User: A lone tyrosine sits among the aliphatic and charged side chains of this site. What protein is it part of, and what binder do we start with?

The target is tRNA 2-thiouridine synthesizing protein D from Cellvibrionaceae: MLFSLVINSGPHSLHGGTSYNALQYAQALVRNQHKIHRLFFYGDGVYNLNAQAITPQGEFDLAAAWSTFINENNIDSVVCIAAAARRGVLDESESKRHNKAAPNLLGNSELSGLGQLIEAAATSDRVITFG

The starting minibinder is: GLEPLRKGFSPNNPKEVKRFTKAVDKAIKEGDIQLAIDVLTIAYTLFKKKGKKSPKDDKKFQKWLNKNTSKIDAQQ

In silico complex, binder last:
Amino acid sequence: MLFSLVINSGPHSLHGGTSYNALQYAQALVRNQHKIHRLFFYGDGVYNLNAQAITPQGEFDLAAAWSTFINENNIDSVVCIAAAARRGVLDESESKRHNKAAPNLLGNSELSGLGQLIEAAATSDRVITFG
Amino acid sequence: GLEPLRKGFSPNNPKEVKRFTKAVDKAIKEGDIQLAIDVLTIAYTLFKKKGKKSPKDDKKFQKWLNKNTSKIDAQQ
Repeated sequence: MLFSLVINSGPHSLHGGTSYNALQYAQALVRNQHKIHRLFFYGDGVYNLNAQAITPQGEFDLAAAWSTFINENNIDSVVCIAAAARRGVLDESESKRHNKAAPNLLGNSELSGLGQLIEAAATSDRVITFG
Repeated sequence: GLEPLRKGFSPNNPKEVKRFTKAVDKAIKEGDIQLAIDVLTIAYTLFKKKGKKSPKDDKKFQKWLNKNTSKIDAQQ
């Protein structure tokens, strides 16, 4: 089956590992021979792809895990550009455009608009929302 | 609810465009962002179902879609 996942929670949610559960679910989809059409990081979910986030010693480095998963499976990973901008998660283009010091978006994902979620919802057999 | 919207969508049909735009605006006003997304998803699906589409129609649809997604983004 073809899936798309919407991740609305960051890696450091006080209510436990909603983004961690999303990663586990995505990994299980691939292990069970399903396809992931798109990952869409929305709202606070954009923080999962902040390369500048520091994971304390002894905690699971969820951003690194997302990056590895996306790369190894060649997944189309999209971060909502409006949500990212409001939260200070920038690619090189947005960093330059807003005269900011440096980009911090993990390089295996791209900033794009909500139209990418709408396309994913129209194309996928299932859309699962975390958060 | 959404059943009247499922009849069709074309960017060249002013009546359909107005109906969908009003539904999006109402959903946003009521704070129901998921409903606004659902309305736009229906429009997208109906537009893509049509067999014959010109590049001009694709651009017109995309422009309308971008305008309405921007309204949703303003609510984040």

Reply: That is the target's Tyr42, on a strand, and the binder's terminal Gln76 hydrogen-bonds to it. The binder's second and third helices lie against a target helix running from Leu114 to Thr123. Every structure here, and every gain, loss or lack of change in stability, is computed rather than measured.

User: What does Leu65→Ser + Gln76→Gly do to the binder?

Reply: It is predicted to destabilize the complex greatly, and no reliable pose emerges. Leu65, in the third helix, grazes target Ile118 in the parent sequence, while Gln76 rests against target Tyr42 and Ala83. Shortening both side chains probably removes support at two separate places.

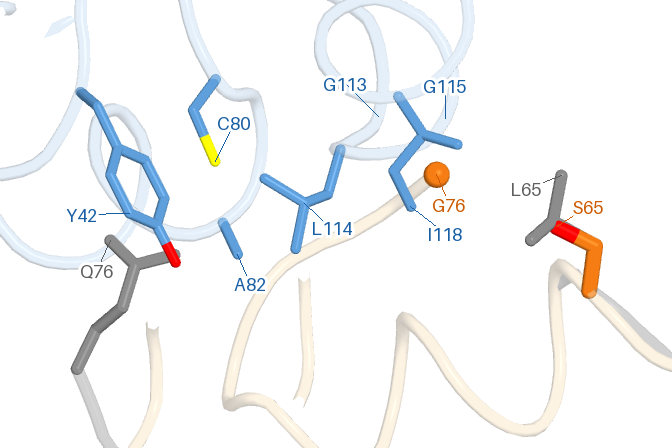
Leu65→Ser + Gln76→Gly overlaid on the parent pose near target Tyr42 and Ile118, with old side chains gray, new ones orange and target residues blue. Here and below, any dashes link polar atoms that lie close in one sampled model; only those that persist from model to model count as bonds in the text.

User: How about Thr69→Leu + Ala74→Glu?

Reply: This pair is predicted to destabilize the complex. Leu69 keeps the threonine's contact with target Leu114 and also reaches Ile118, but binder Leu40 loses Ile118, so the larger residue may crowd its neighbor. Glu74 gives up alanine's light touch on target Arg86 and forms no salt bridge.

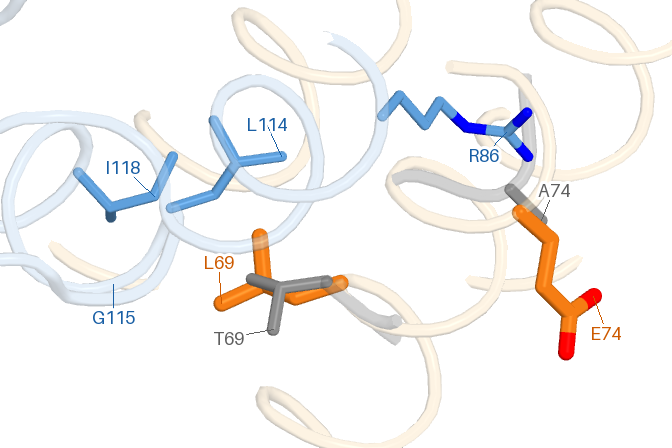
Thr69→Leu + Ala74→Glu with target Arg86, Leu114 and Ile118.

User: And Lys26→Gln + Lys50→Gln + Ser70→Ala?

Reply: Predicted stability is essentially unchanged. These positions, one in each binder helix, make no lasting target contact before or after. Binder Asp73 gains a hydrogen bond to target Tyr42 without evident benefit, and the parent sequence stays.

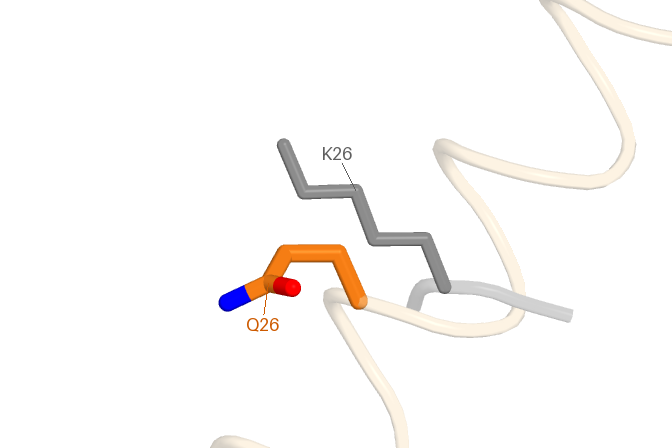
Lys26→Gln, with no target residue close enough to draw.

User: What follows from Ile72→Ser + Asp73→Gly + Ala74→Val?

Reply: A large destabilization is predicted, with no dependable pose. In the parent sequence, this end of the third helix sets Ile72 against target Leu114 and Asp73 against target Ala82. Lost packing could be responsible, as could glycine and valine weakening the helix.

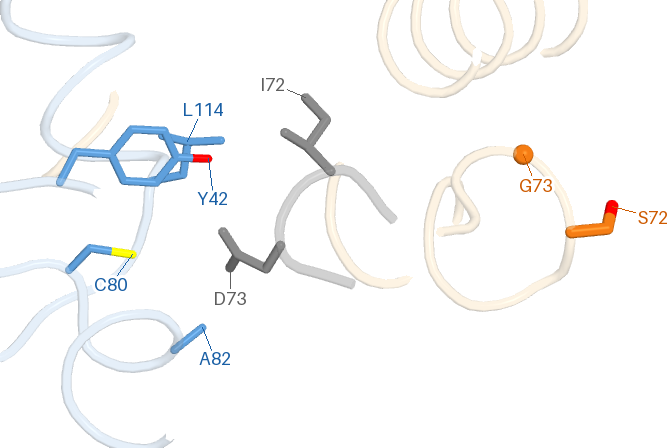
Ile72→Ser + Asp73→Gly overlaid on the parent pose near target Tyr42, Ala82 and Leu114.

User: What about Gln76→Glu?

Reply: It is predicted to stabilize the complex. The terminal residue loses its hydrogen bond to target Tyr42 but still lies against Tyr42 and Ala83, and now contacts Arg86 and forms a salt bridge with Arg87. A negative charge of similar size plausibly suits those two arginines. This design becomes the parent sequence.

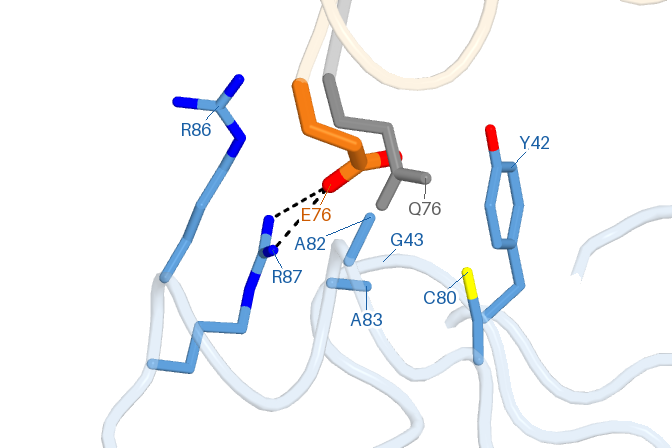
Gln76→Glu with target Tyr42, Ala83, Arg86 and Arg87.

User: How does Leu40→Gln + Leu65→Ala + Glu76→Gln fare?

Reply: The complex is predicted to be much less stable. Gln76 keeps only target Tyr42, losing the salt bridge. Gln40, in the second helix, puts a polar amide against target Ile118, and Ala65 no longer reaches that residue. Each could contribute, and a new contact between binder Lys56 and target Glu119 does not compensate.

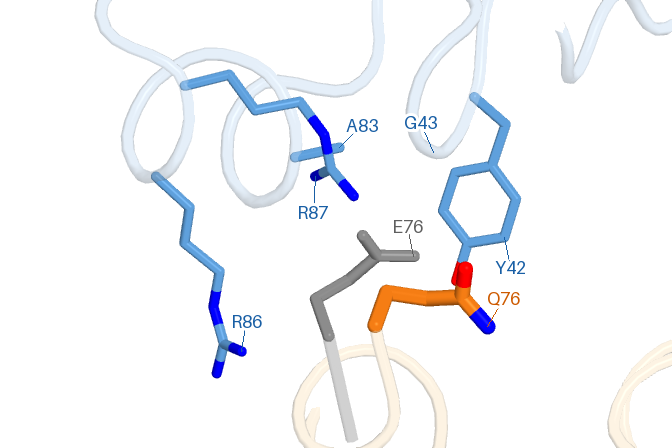
Glu76→Gln with target Tyr42, Arg86 and Arg87.

User: And Ile37→Val + Leu40→Gln?

Reply: These mutations are predicted to destabilize the complex severely, leaving the pose uncertain. The original side chains cover target Leu117 and Ile118, respectively. Both designs containing Gln40 fare badly, suggesting a need for hydrophobic contact there, though neither isolates it.

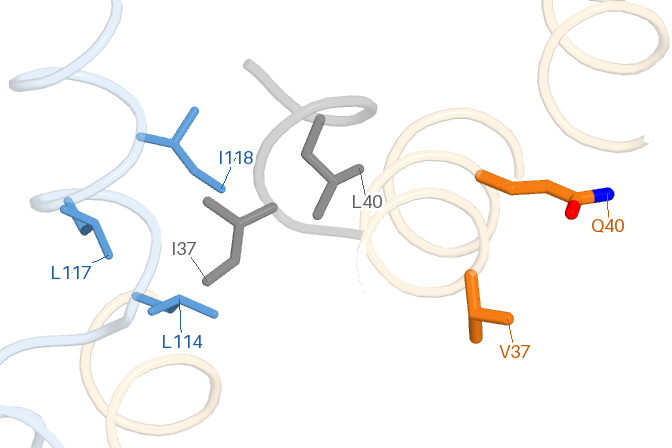
Ile37→Val + Leu40→Gln overlaid on the parent pose near target Leu117 and Ile118.

User: What happens with Tyr44→His + Thr45→Gly?

Reply: Strong destabilization is predicted. The contacts hardly explain it: His44 meets target Ile118, Glu119 and Ala122 just as tyrosine does, position 45 still brushes Ala122, and binder Leu65 settles onto Ile118. The smaller ring may bury less surface, or glycine may loosen the second helix.

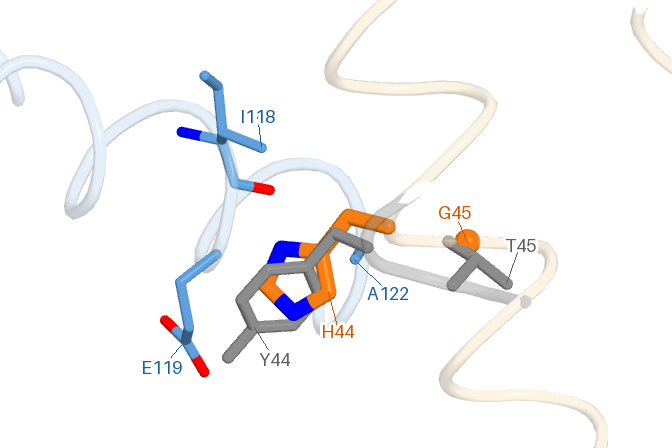
Tyr44→His + Thr45→Gly with target Ile118, Glu119 and Ala122.

User: What does Glu76→Lys do?

Reply: It is predicted to destabilize the complex. Lysine retains target Tyr42 but loses Ala83, Arg86 and the salt bridge with Arg87. Since glutamate also outperforms glutamine here, the arginines appear to favor a negative partner.

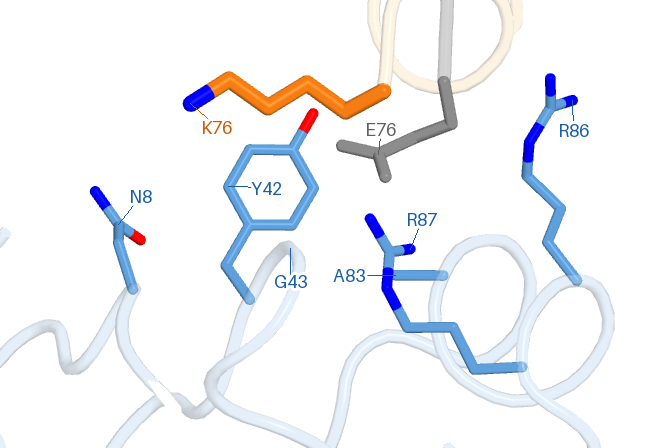
Glu76→Lys with target Tyr42, Arg86 and Arg87.

User: And Ile72→Lys?

Reply: This single mutation is predicted to destabilize the complex sharply, and the binder has no trustworthy placement. Ile72 normally sits against target Leu114, where a charged group would be costly to bury. Together with the earlier serine design, this points to a hydrophobic requirement.

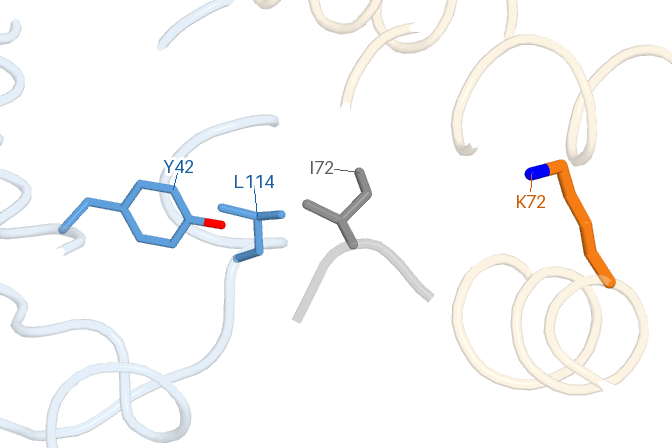
Ile72→Lys overlaid on the parent pose near target Tyr42 and Leu114.

User: How about Thr41→Tyr + Ala74→Val + Glu76→Lys?

Reply: The prediction is a far less stable complex, without a settled pose. Lys76 alone is less damaging, so the other mutations probably add to the loss. Thr41 fits against target Ala121 and Ala122, where a bulky ring may lack room, but Val74 beside target Arg86 cannot be excluded.

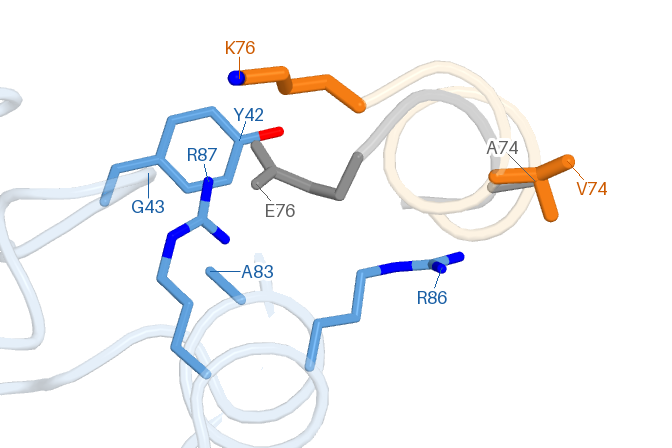
Ala74→Val + Glu76→Lys overlaid on the parent pose near target Arg86 and Arg87.

User: What comes of Leu35→Glu + Lys50→Gln?

Reply: Together they are predicted to stabilize the complex. Neither second-helix position holds a target contact before or after, yet binder Lys56 gains a salt bridge with target Glu119, and binder Leu65 closes onto Ile118. The effect seems indirect, perhaps a shift in how the binder sits. Both mutations join Glu76 in the parent sequence.

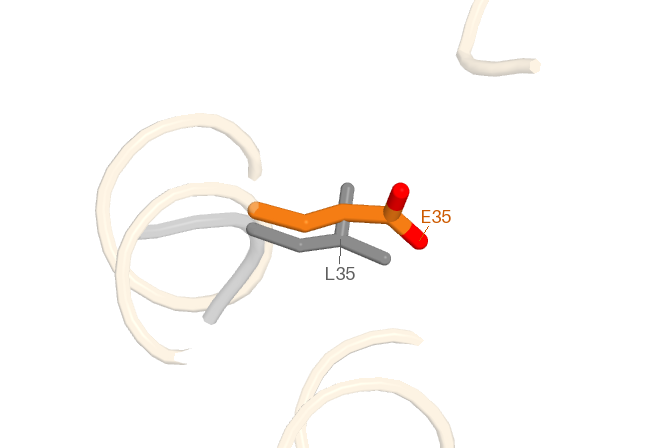
Leu35→Glu, with no target residue close enough to draw.

User: And Lys48→Arg?

Reply: It is predicted to destabilize the complex. Arginine turns a faint second-helix contact with target Thr123 into a hydrogen bond, but binder Lys56 loses its salt bridge with target Glu119. The new bond may be worth less than the lost one.

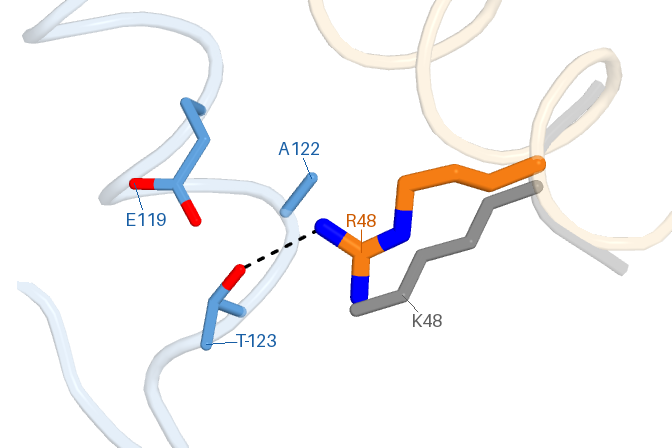
Lys48→Arg with target Glu119, Ala122 and Thr123.

User: What about Asp58→Tyr?

Reply: Destabilization of the complex is predicted. Neither residue at this loop position engages the target, but nearby Lys56 again lets go of target Glu119. Aspartate may help shape the loop that presents the lysine.

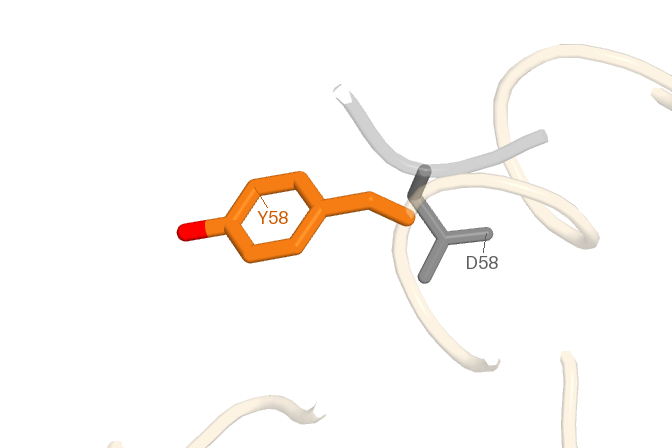
Asp58→Tyr, with no target residue close enough to draw.

User: And Lys56→Ala?

Reply: It is predicted to destabilize the complex greatly. Alanine has neither the reach nor the charge to pair with target Glu119, and makes no lasting contact. This supports a role for that salt bridge in the parent sequence.

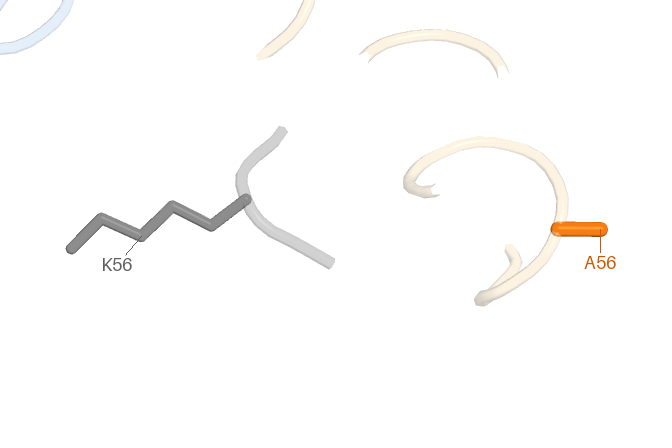
Lys56→Ala, with the old binder overlaid on the new pose and no target residue close enough to draw.

User: How does Ile33→Leu + Thr45→Ser + Gln75→Asn fare?

Reply: These conservative mutations are predicted to stabilize the complex. Positions 33 and 75 stay clear of the target, and Ser45 skims target Ala122 as threonine does. Binder Asp73 gains a hydrogen bond to target Tyr42, while Glu76 loses packing against target Arg86. That same bond appears earlier without benefit, so the cause is unclear. All three enter the parent sequence.

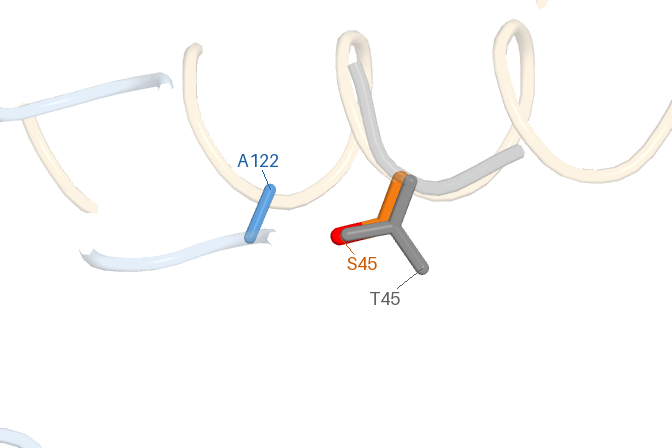
Thr45→Ser with target Ala122.

User: What does Gln34→His + Tyr44→Phe do?

Reply: The pair is predicted to destabilize the complex. Phe44 keeps target Ile118, Glu119 and Ala122, His34 newly grazes target Asn8, and binder Ile37 gains target Leu114. Nothing there explains the loss; the missing hydroxyl or the added histidine could be responsible.

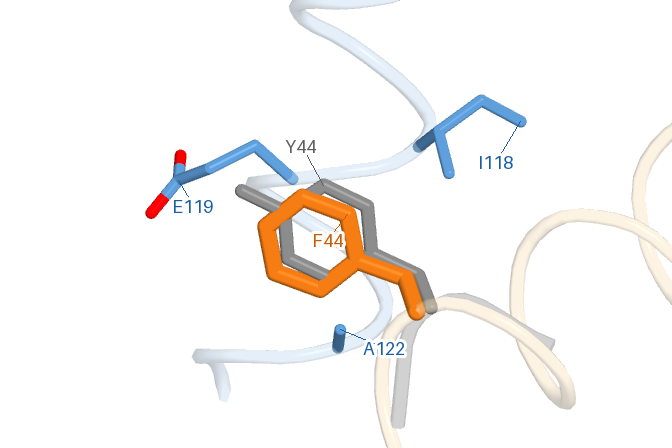
Tyr44→Phe with target Ile118, Glu119 and Ala122.

User: Which design comes out best, and what does this target want?

Reply: The best carries Ile33→Leu + Leu35→Glu + Thr45→Ser + Lys50→Gln + Gln75→Asn + Gln76→Glu. It is predicted to form a much more stable complex than the start, with a confidently modelled interface.

Its sequence is: GLEPLRKGFSPNNPKEVKRFTKAVDKAIKEGDLQEAIDVLTIAYSLFKKQGKKSPKDDKKFQKWLNKNTSKIDANE

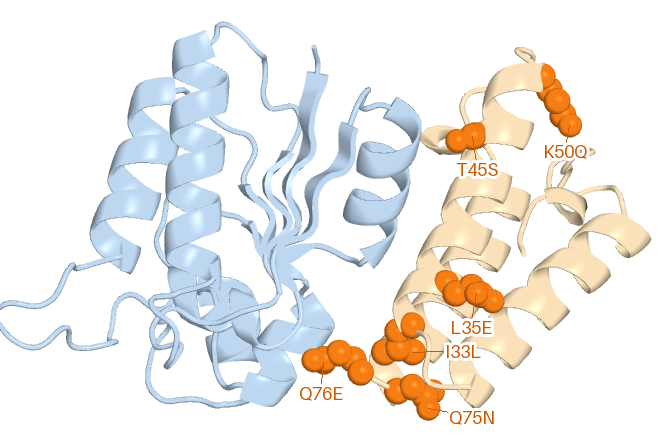
The final complex, with the target pale blue, the binder pale orange and side chains that differ from the start as orange spheres.

The predictions favor hydrophobic cover for target Leu114, Leu117 and Ile118, supplied by binder Ile37, Leu40, Leu65 and Ile72, with the clearest evidence for Ile72. They also favor keeping compact Thr41 against target Ala121 and Ala122, Thr69 against Leu114, and Tyr44 across Ile118, Glu119 and Ala122, although these are only changed in combinations.

At the edges, the predictions favor complementary charges. Binder Glu76 pairs with target Arg86 and Arg87 in the final model, while Asp73 hydrogen-bonds to target Tyr42. Lysine is preferred over alanine at binder position 56, apparently for target Glu119, though that bridge is not among the final model's main contacts.

The changes to avoid, on these predictions, are polar residues on the hydrophobic patch, a positive charge facing the arginines, disruption of the Lys56 loop and, more tentatively, glycine in the contacting helices.